User: A lone histidine, on a loop near the start of the chain, stands out in a largely helical site on MESH1, a guanosine-3',5'-bis(diphosphate) 3'-pyrophosphohydrolase. I have the target and a 69-residue minibinder.

Target: MEALHPTAKLMQGLQFAASKHRTQLRKDNETPYINHPINVATILAVEGGISDENVLIAALLHDTVEDTDTTFEEIAQHFGEEICAIVREVTDDKTLRKQERKRLQIEHAASSSENAKLVKLADKLDNLRDLNRKAPIGWTPERQEQYYVWAKKVVDNMRGTNVELERELDEIFKTKKLL

Starting binder: MSEREREREENRKLLKKAKEIGARLGKEYGKEEEVAELIDMISDLSVESAEQIRKIILLMATVLAGKAQ

Predicted complex (target, then binder):
């Protein structure tokens, strides 16, 4: 393994995620799905002040196992065990019912690793910003409100992780009268 | 010039600036050719919005700054 450009691993992560998500759209049926991992990594870097490459790459990869045919073994092989462990912590078990997955996100949030908490906070922030911009097709106002309530429960279990990200999330919760 | 044509021209200018910044940083690390190849990979990712191109540039800069320490 030869020395590569300082950003090579980051760009390999981006290329991998873009390839895995290449045919997917966000729930607005317009936006390429790859925009979400890019947003999450950018939130961490720019708003969260995170320069740890492993955290940024894990953010780029965070939905690949959950939403594509990617396996954890594939991630470990290409990016190493540290990144794979973060992705594992932020990946839901799709064999469980949706409501159980949502309950477990609340219950497991506090025991997540620091790096997983960072990715989870940025992920919630991007999804809430998307919801503010345009609700997914077919969502009622009640379903939208339930999503904000649920997201706040998850975020509340990760307080003390990153002041800047928590401030941005709280601005959203404030506008929804959840603070 | 239409608003779409103006946006496309702005995106080309931003990508050109990103290549210039990347080349300068690559020269600093003695990795100019490798940086040029990575920037070309950005063009292959089907990322066409100026907003997403800016985000990729910021991610590159963040990693470079963290490793320059």
């Amino acid at each position: 393994m030869e020395a590569l450009h300082p950003t090579a691993k980051l760009m390999q992560g981006l290329q991998f995620a873009a390839s895995k998500h290449r045919t997917q759209l966000r729930k607005d049926n317009e936006t390429p799905y790859i925009n979400h991992p890019i947003n999450v990594a950018t939130i961490l870097a720019v708003e969260g002040g995170i320069s740890d490459e492993n955290v940024l790459i894990a953010a780029l990869l965070h939905d690949t196992v959950e939403d594509t045919d990617t396996t954890f073994e594939e991630i470990a092989q290409h990016f190493g065990e540290e990144i794979c462990a973060i992705v594992r912590e932020v990946t839901d078990d799709k064999t469980l019912r949706k409501q159980e997955r949502k309950r477990l996100q609340i219950e497991h949030a506090a025991s997540s690793s620091e790096n997983a908490k960072l990715v989870k906070l940025a992920d919630k922030l991007d999804n809430l910003r998307d919801l503010n911009r345009k609700a997914p097709i077919g969502w009622t106002p009640e379903r939208q409100e339930q999503y904000y309530v649920w997201a706040k429960k998850v975020v509340d279990n990760m307080r003390g992780t990153n002041v800047e990200l928590e401030r941005e999330l709280d601005e959203i919760f404030k506008t929804k009268k959840l603070l | 010039m239409s608003e779409r044509e103006r946006e496309r021209e702005e995106n080309r200018k931003l990508l050109k600036k990103a290549k210039e910044i990347g080349a300068r940083l690559g020269k600093e690390y003695g990795k100019e050719e490798e940086v040029a190849e990575l920037i070309d990979m950005i063009s292959d990712l089907s990322v066409e919005s100026a907003e997403q191109i800016r985000k990729i540039i910021l991610l590159m800069a963040t990693v470079l700054a963290g490793k320059a320490q």

What is the evidence on binding?

Reply: Every structure and outcome here is computed, not measured. Each variant is compared with its parent, the best design so far.

User: True or false: G66Y and the parent are predicted to bind about equally?

Reply: False; the variant is predicted to bind worse. It puts a large ring in place of glycine on the binder's third helix. Neither design settles into a reliable pose, so contacts cannot explain the difference.

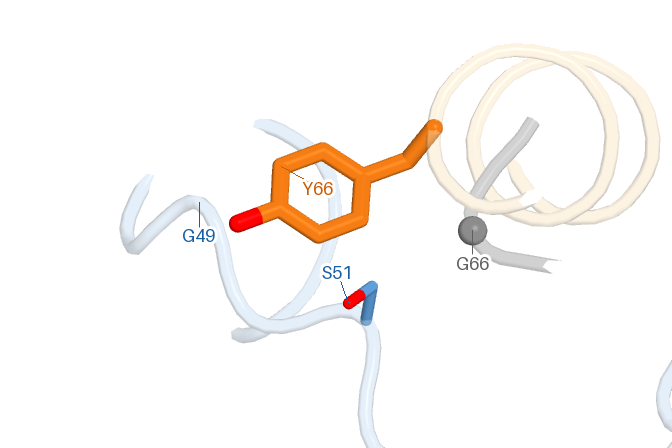
G66Y near target Gly49 and Ser51, with the old side chain gray, the new one orange and target residues blue. Dashes in these pictures mark polar contacts in a single prediction; the text follows the consensus of the predictions, so the two can differ.

User: Does E48F with M60G improve predicted binding?

Reply: Yes, greatly, and this becomes the parent. A credible pose appears, with the binder's loop residue Phe48 against target Leu14, Ala18 and Ile38, a nonpolar patch ill suited to glutamate. Gly60, on the third helix, just brushes target Thr7 and Leu10, so removing methionine may make room. Either substitution could contribute.

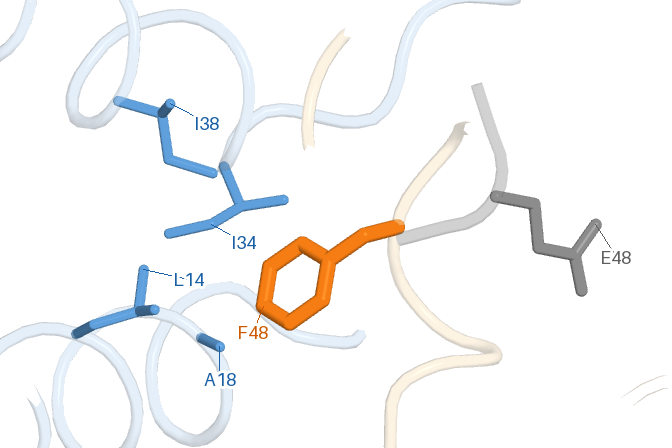
E48F with target Leu14, Ala18, Ile34 and Ile38.

User: Is predicted binding better after T62H, or not?

Reply: Better, and the substitution is kept. On the binder's third helix, Thr62 meets target Ala45, while His62 reaches Val46 too, plausibly because its ring covers more surface. Binder Lys67 also gains contact with target Pro6.

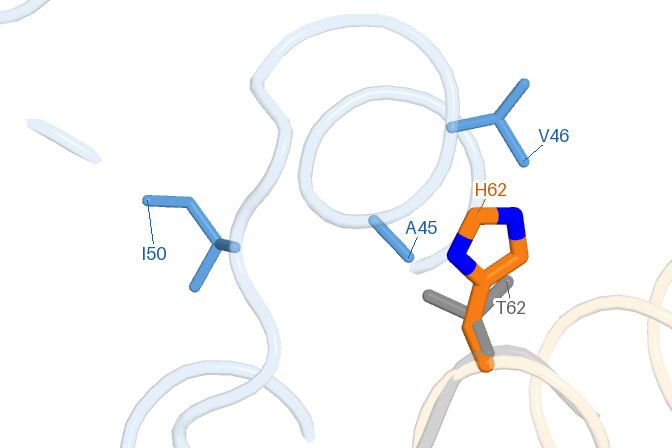
T62H with target Ala45, Val46 and Ile50.

User: I56W with L58E is predicted to bind about as well as the parent. True or false?

Reply: False; predicted binding is far worse, and the pose becomes uncertain. On the parent's third helix, Ile56 nestles among target Met11, Leu14 and Ile38, and Leu58 rests on target Val46. Tryptophan may crowd the first patch, and glutamate brings charge to the second, but their effects cannot be separated.

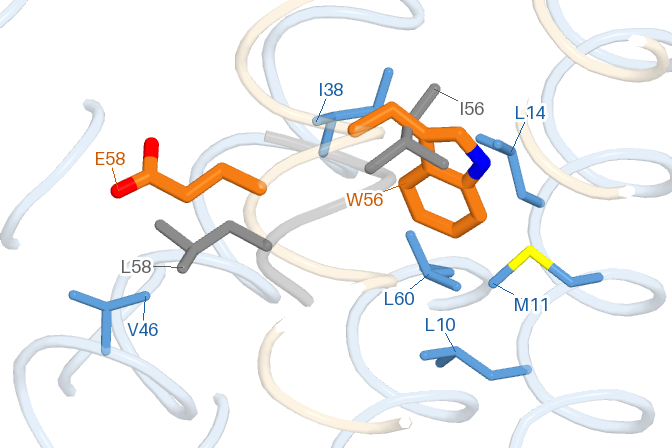
I56W and L58E with target residues including Met11, Leu14, Ile38 and Val46.

User: Is L38T with K67F a predicted improvement?

Reply: No, a large regression, with no dependable pose. The parent's Leu38, on the second helix, lies against target Thr7 and Met11. Its Lys67 hydrogen-bonds to the backbone of target Pro6 and forms a salt bridge with target Glu53. Phenylalanine's side chain can do neither, and threonine offers less nonpolar surface, so both substitutions may cost something.

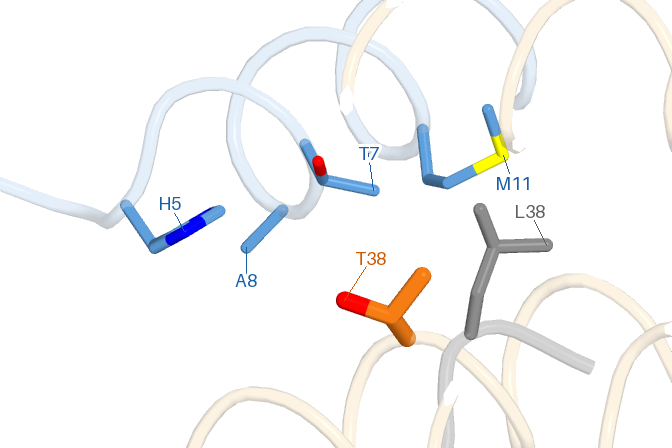
L38T with target His5, Thr7, Ala8 and Met11.

User: Does the model have binding better after K55N, or not?

Reply: Not better; about unchanged, so the parent stays. On the binder's third helix, both side chains hydrogen-bond to target Asn39 and touch Thr42, though the shorter asparagine misses Ile38. Binder His62 gains a hydrogen bond to the target's Ala45 backbone, while binder Val63 leaves target Thr7. These shifts may roughly cancel.

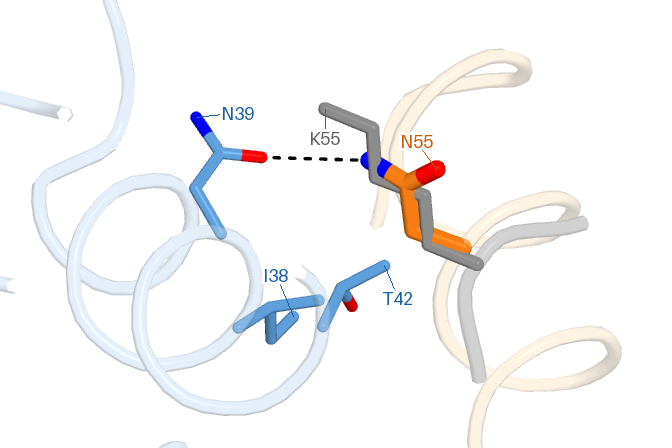
K55N with target Ile38, Asn39 and Thr42.

User: True or false: E34K with L64H matches the parent in predicted binding?

Reply: False; it is predicted to bind far worse, and cannot be placed reliably. The parent's Leu64, on the third helix, covers target His5, Pro6 and Thr7, which a more polar histidine may do poorly. Its Glu34, on the second helix, makes a backbone hydrogen bond to target His5. Lysine could keep that bond, but the charge reversal might still matter.

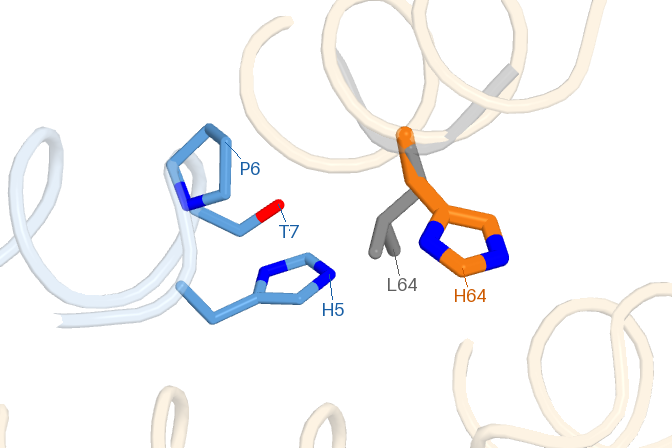
L64H with target His5, Pro6 and Thr7.

User: Does L58Y with V63S improve the binding prediction?

Reply: No, it is a steep regression, leaving the pose unresolved. In the parent, Leu58 meets target Val46, and Val63, on the same helix, meets target Thr7 and Leu10. Tyrosine adds bulk and serine removes nonpolar surface; this pair alone cannot show which matters.

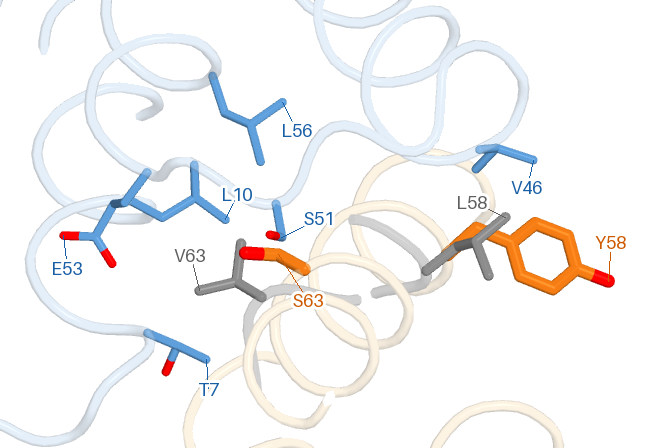
L58Y and V63S with target residues including Thr7, Leu10 and Val46.

User: Is predicted binding better after L58F alone?

Reply: No, it is far worse. Binder Phe58 only grazes target Val46, which leucine sits against. Binder Met41 also loses target Ala8 and Met11, and binder Val63 loses target Thr7. The rigid ring may shift how the binder sits, and tyrosine could pose the same problem.

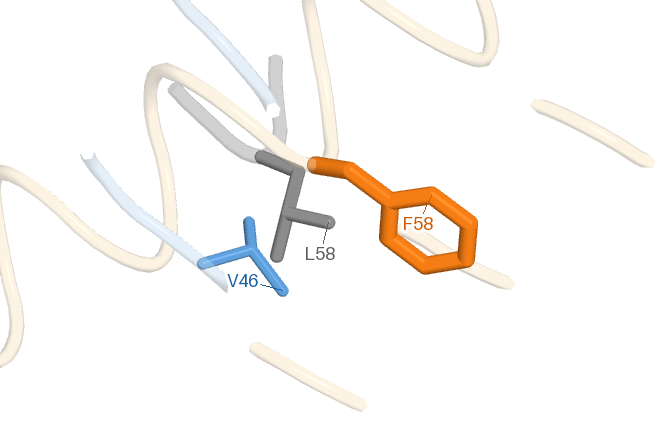
L58F with target Val46.

User: E37F with I56N and the parent are expected to bind about equally. True or false?

Reply: False; the variant is expected to bind far worse and has no trustworthy pose. The parent's Glu37, on the second helix, leans on target His5, and its Ile56 fills the nonpolar patch at target Met11, Leu14 and Ile38. Burying asparagine's amide there is probably costly, though Phe37 may share the blame.

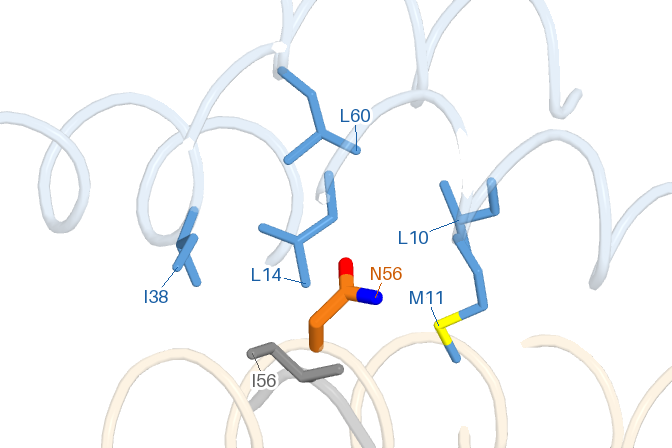
I56N with target residues including Met11, Leu14 and Ile38.

User: Does E10R with I53K represent a predicted improvement?

Reply: Yes, and both are carried forward. These positions, on the binder's first and third helices, make no lasting target contact before or after. Binder Glu34 gains target Pro6, while binder Leu38 loses target Met11 and binder Met41 loses target Ala8 and Met11. The contacts do not explain the gain.

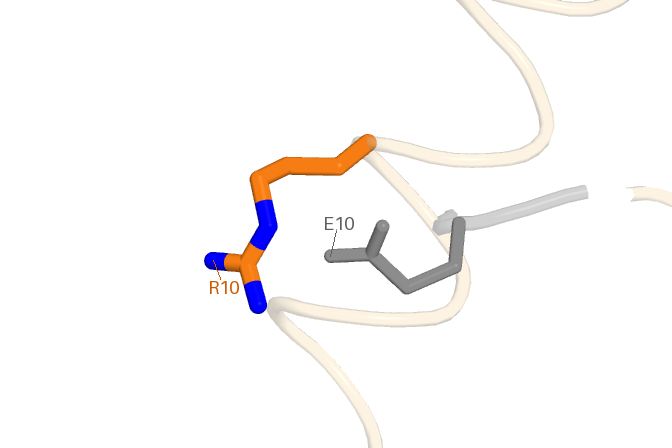
E10R, with the old binder laid onto the new pose and no target residue close enough to draw.

User: Is computed binding better after E37R with L59R, or not?

Reply: Not better but far worse, with no convincing pose. The parent's Leu59, on the third helix, tucks against target Leu10, Ala41 and Leu56, where a long, charged arginine likely fits badly. Reversing binder Glu37's charge beside target His5 may add to the loss.

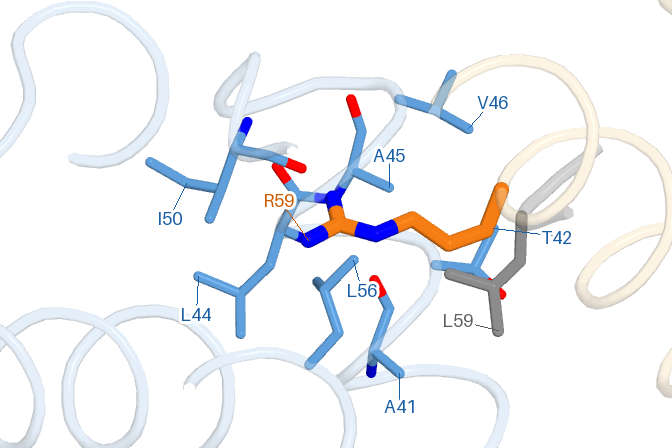
L59R laid onto the earlier design's pose, with target residues including Ala41, Ala45 and Leu56.

User: True or false: F48M is predicted to bind about as well as the parent?

Reply: False; it is predicted to bind far worse. Binder Phe48 spans target Leu14, Ala18 and Ile38, whereas methionine keeps only Leu14. Binder Leu38 also loses target Thr7. This single substitution suggests that being nonpolar is not enough, and the patch needs the ring's breadth.

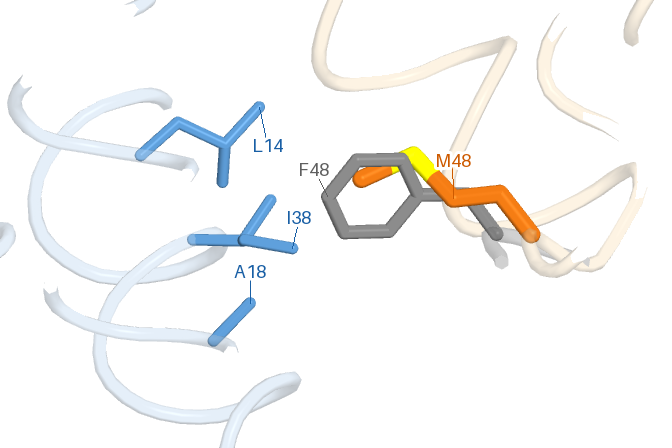
F48M with target Leu14, Ala18 and Ile38.

User: Does G22A with V63S improve predicted binding?

Reply: Yes, and it becomes the parent. Binder position 22 stays off the interface, though alanine may steady the first helix. Binder Val63, by now against target Glu53, gives way to a serine that lightly touches target Leu10 and Leu56, and binder Leu38 loses target Thr7. Neither substitution can take sole credit. Serine is evidently tolerated in this parent, which points toward tyrosine as the trouble in the earlier L58Y pair.

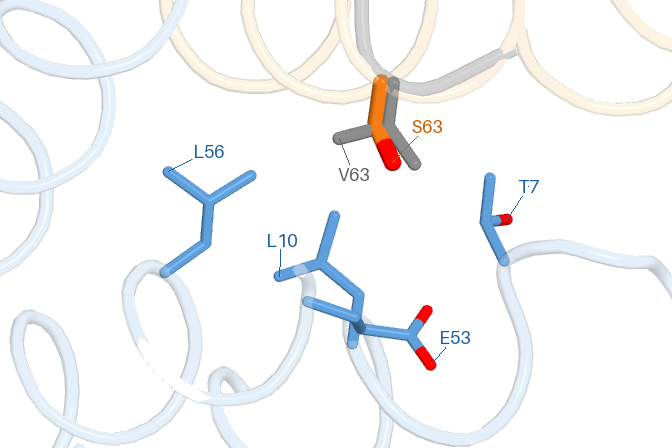
V63S with target Thr7, Leu10, Glu53 and Leu56.

User: Is predicted binding better after L58W with L64T, or not?

Reply: It is far worse, and the pose is no longer reliable. Binder Leu58 now only skims target Val46, yet tryptophan may be too bulky there, like the other rings. Threonine may be too short to cover target His5, Pro6 and Thr7 as binder Leu64 does.

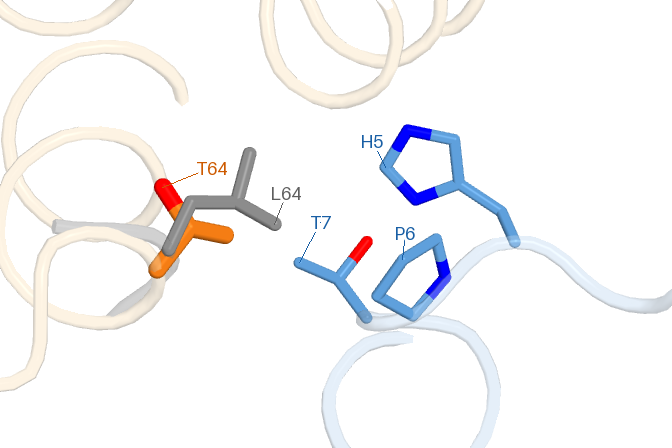
L64T laid onto the earlier design's pose, with target His5, Pro6 and Thr7.

User: I56L with L64T and the parent have about equal predicted binding. True or false?

Reply: False; the variant is predicted to bind far worse, again without a settled pose. Leucine keeps binder Ile56's size but branches differently against target Met11, Leu14 and Ile38. L64T recurs in both losing pairs, making lost coverage of target His5, Pro6 and Thr7 a likely cause, though unproven.

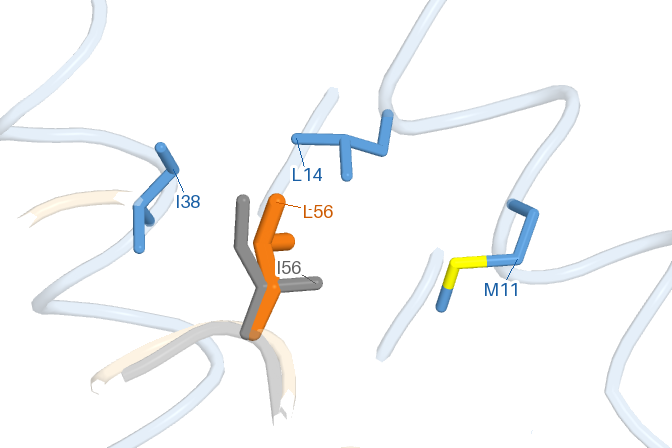
I56L laid onto the earlier design's pose, with target Met11, Leu14 and Ile38.

User: Which design is best overall?

Reply: The one carrying E10R, G22A, E48F, I53K, M60G, T62H and V63S. It is predicted to bind far better than the start, with a confidently modelled interface.

Final binder: MSERERERERNRKLLKKAKEIAARLGKEYGKEEEVAELIDMISDLSVFSAEQKRKIILLGAHSLAGKAQ

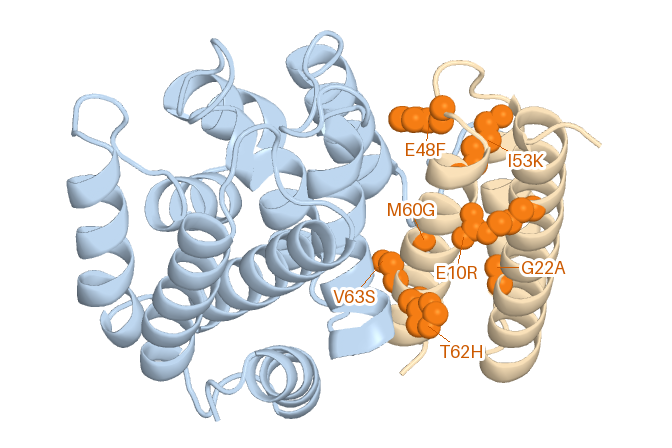
The whole final complex, with the target pale blue, the binder pale orange and side chains that differ from the start as orange spheres.

User: What does this target want from a binder?

Reply: The predictions favor well-fitted nonpolar side chains. Binder Phe48 offers a broad ring to target Leu14 and Ala18, Ile56 meets target Met11, Leu14 and Ile38, and Leu59 meets target Leu10, Ala41 and Leu56. Binder Leu64 covers target His5, Pro6 and Thr7, with binder Glu34, Glu37 and Met41 also gathered around that histidine. At binder position 62, histidine is favored over threonine against target Ala45 and Val46.

Polar contacts complete the modelled interface. Binder Gln52 hydrogen-bonds to target Asn35, lysine or asparagine at 55 bonds to target Asn39, and binder Lys67 engages the target's Pro6 backbone and Glu53.

The clearest things to avoid in the binder are methionine at 48 and an aromatic ring at 58. The predictions also disfavor replacing Ile56, Leu59, Leu64 or Lys67, though that evidence comes only from paired substitutions.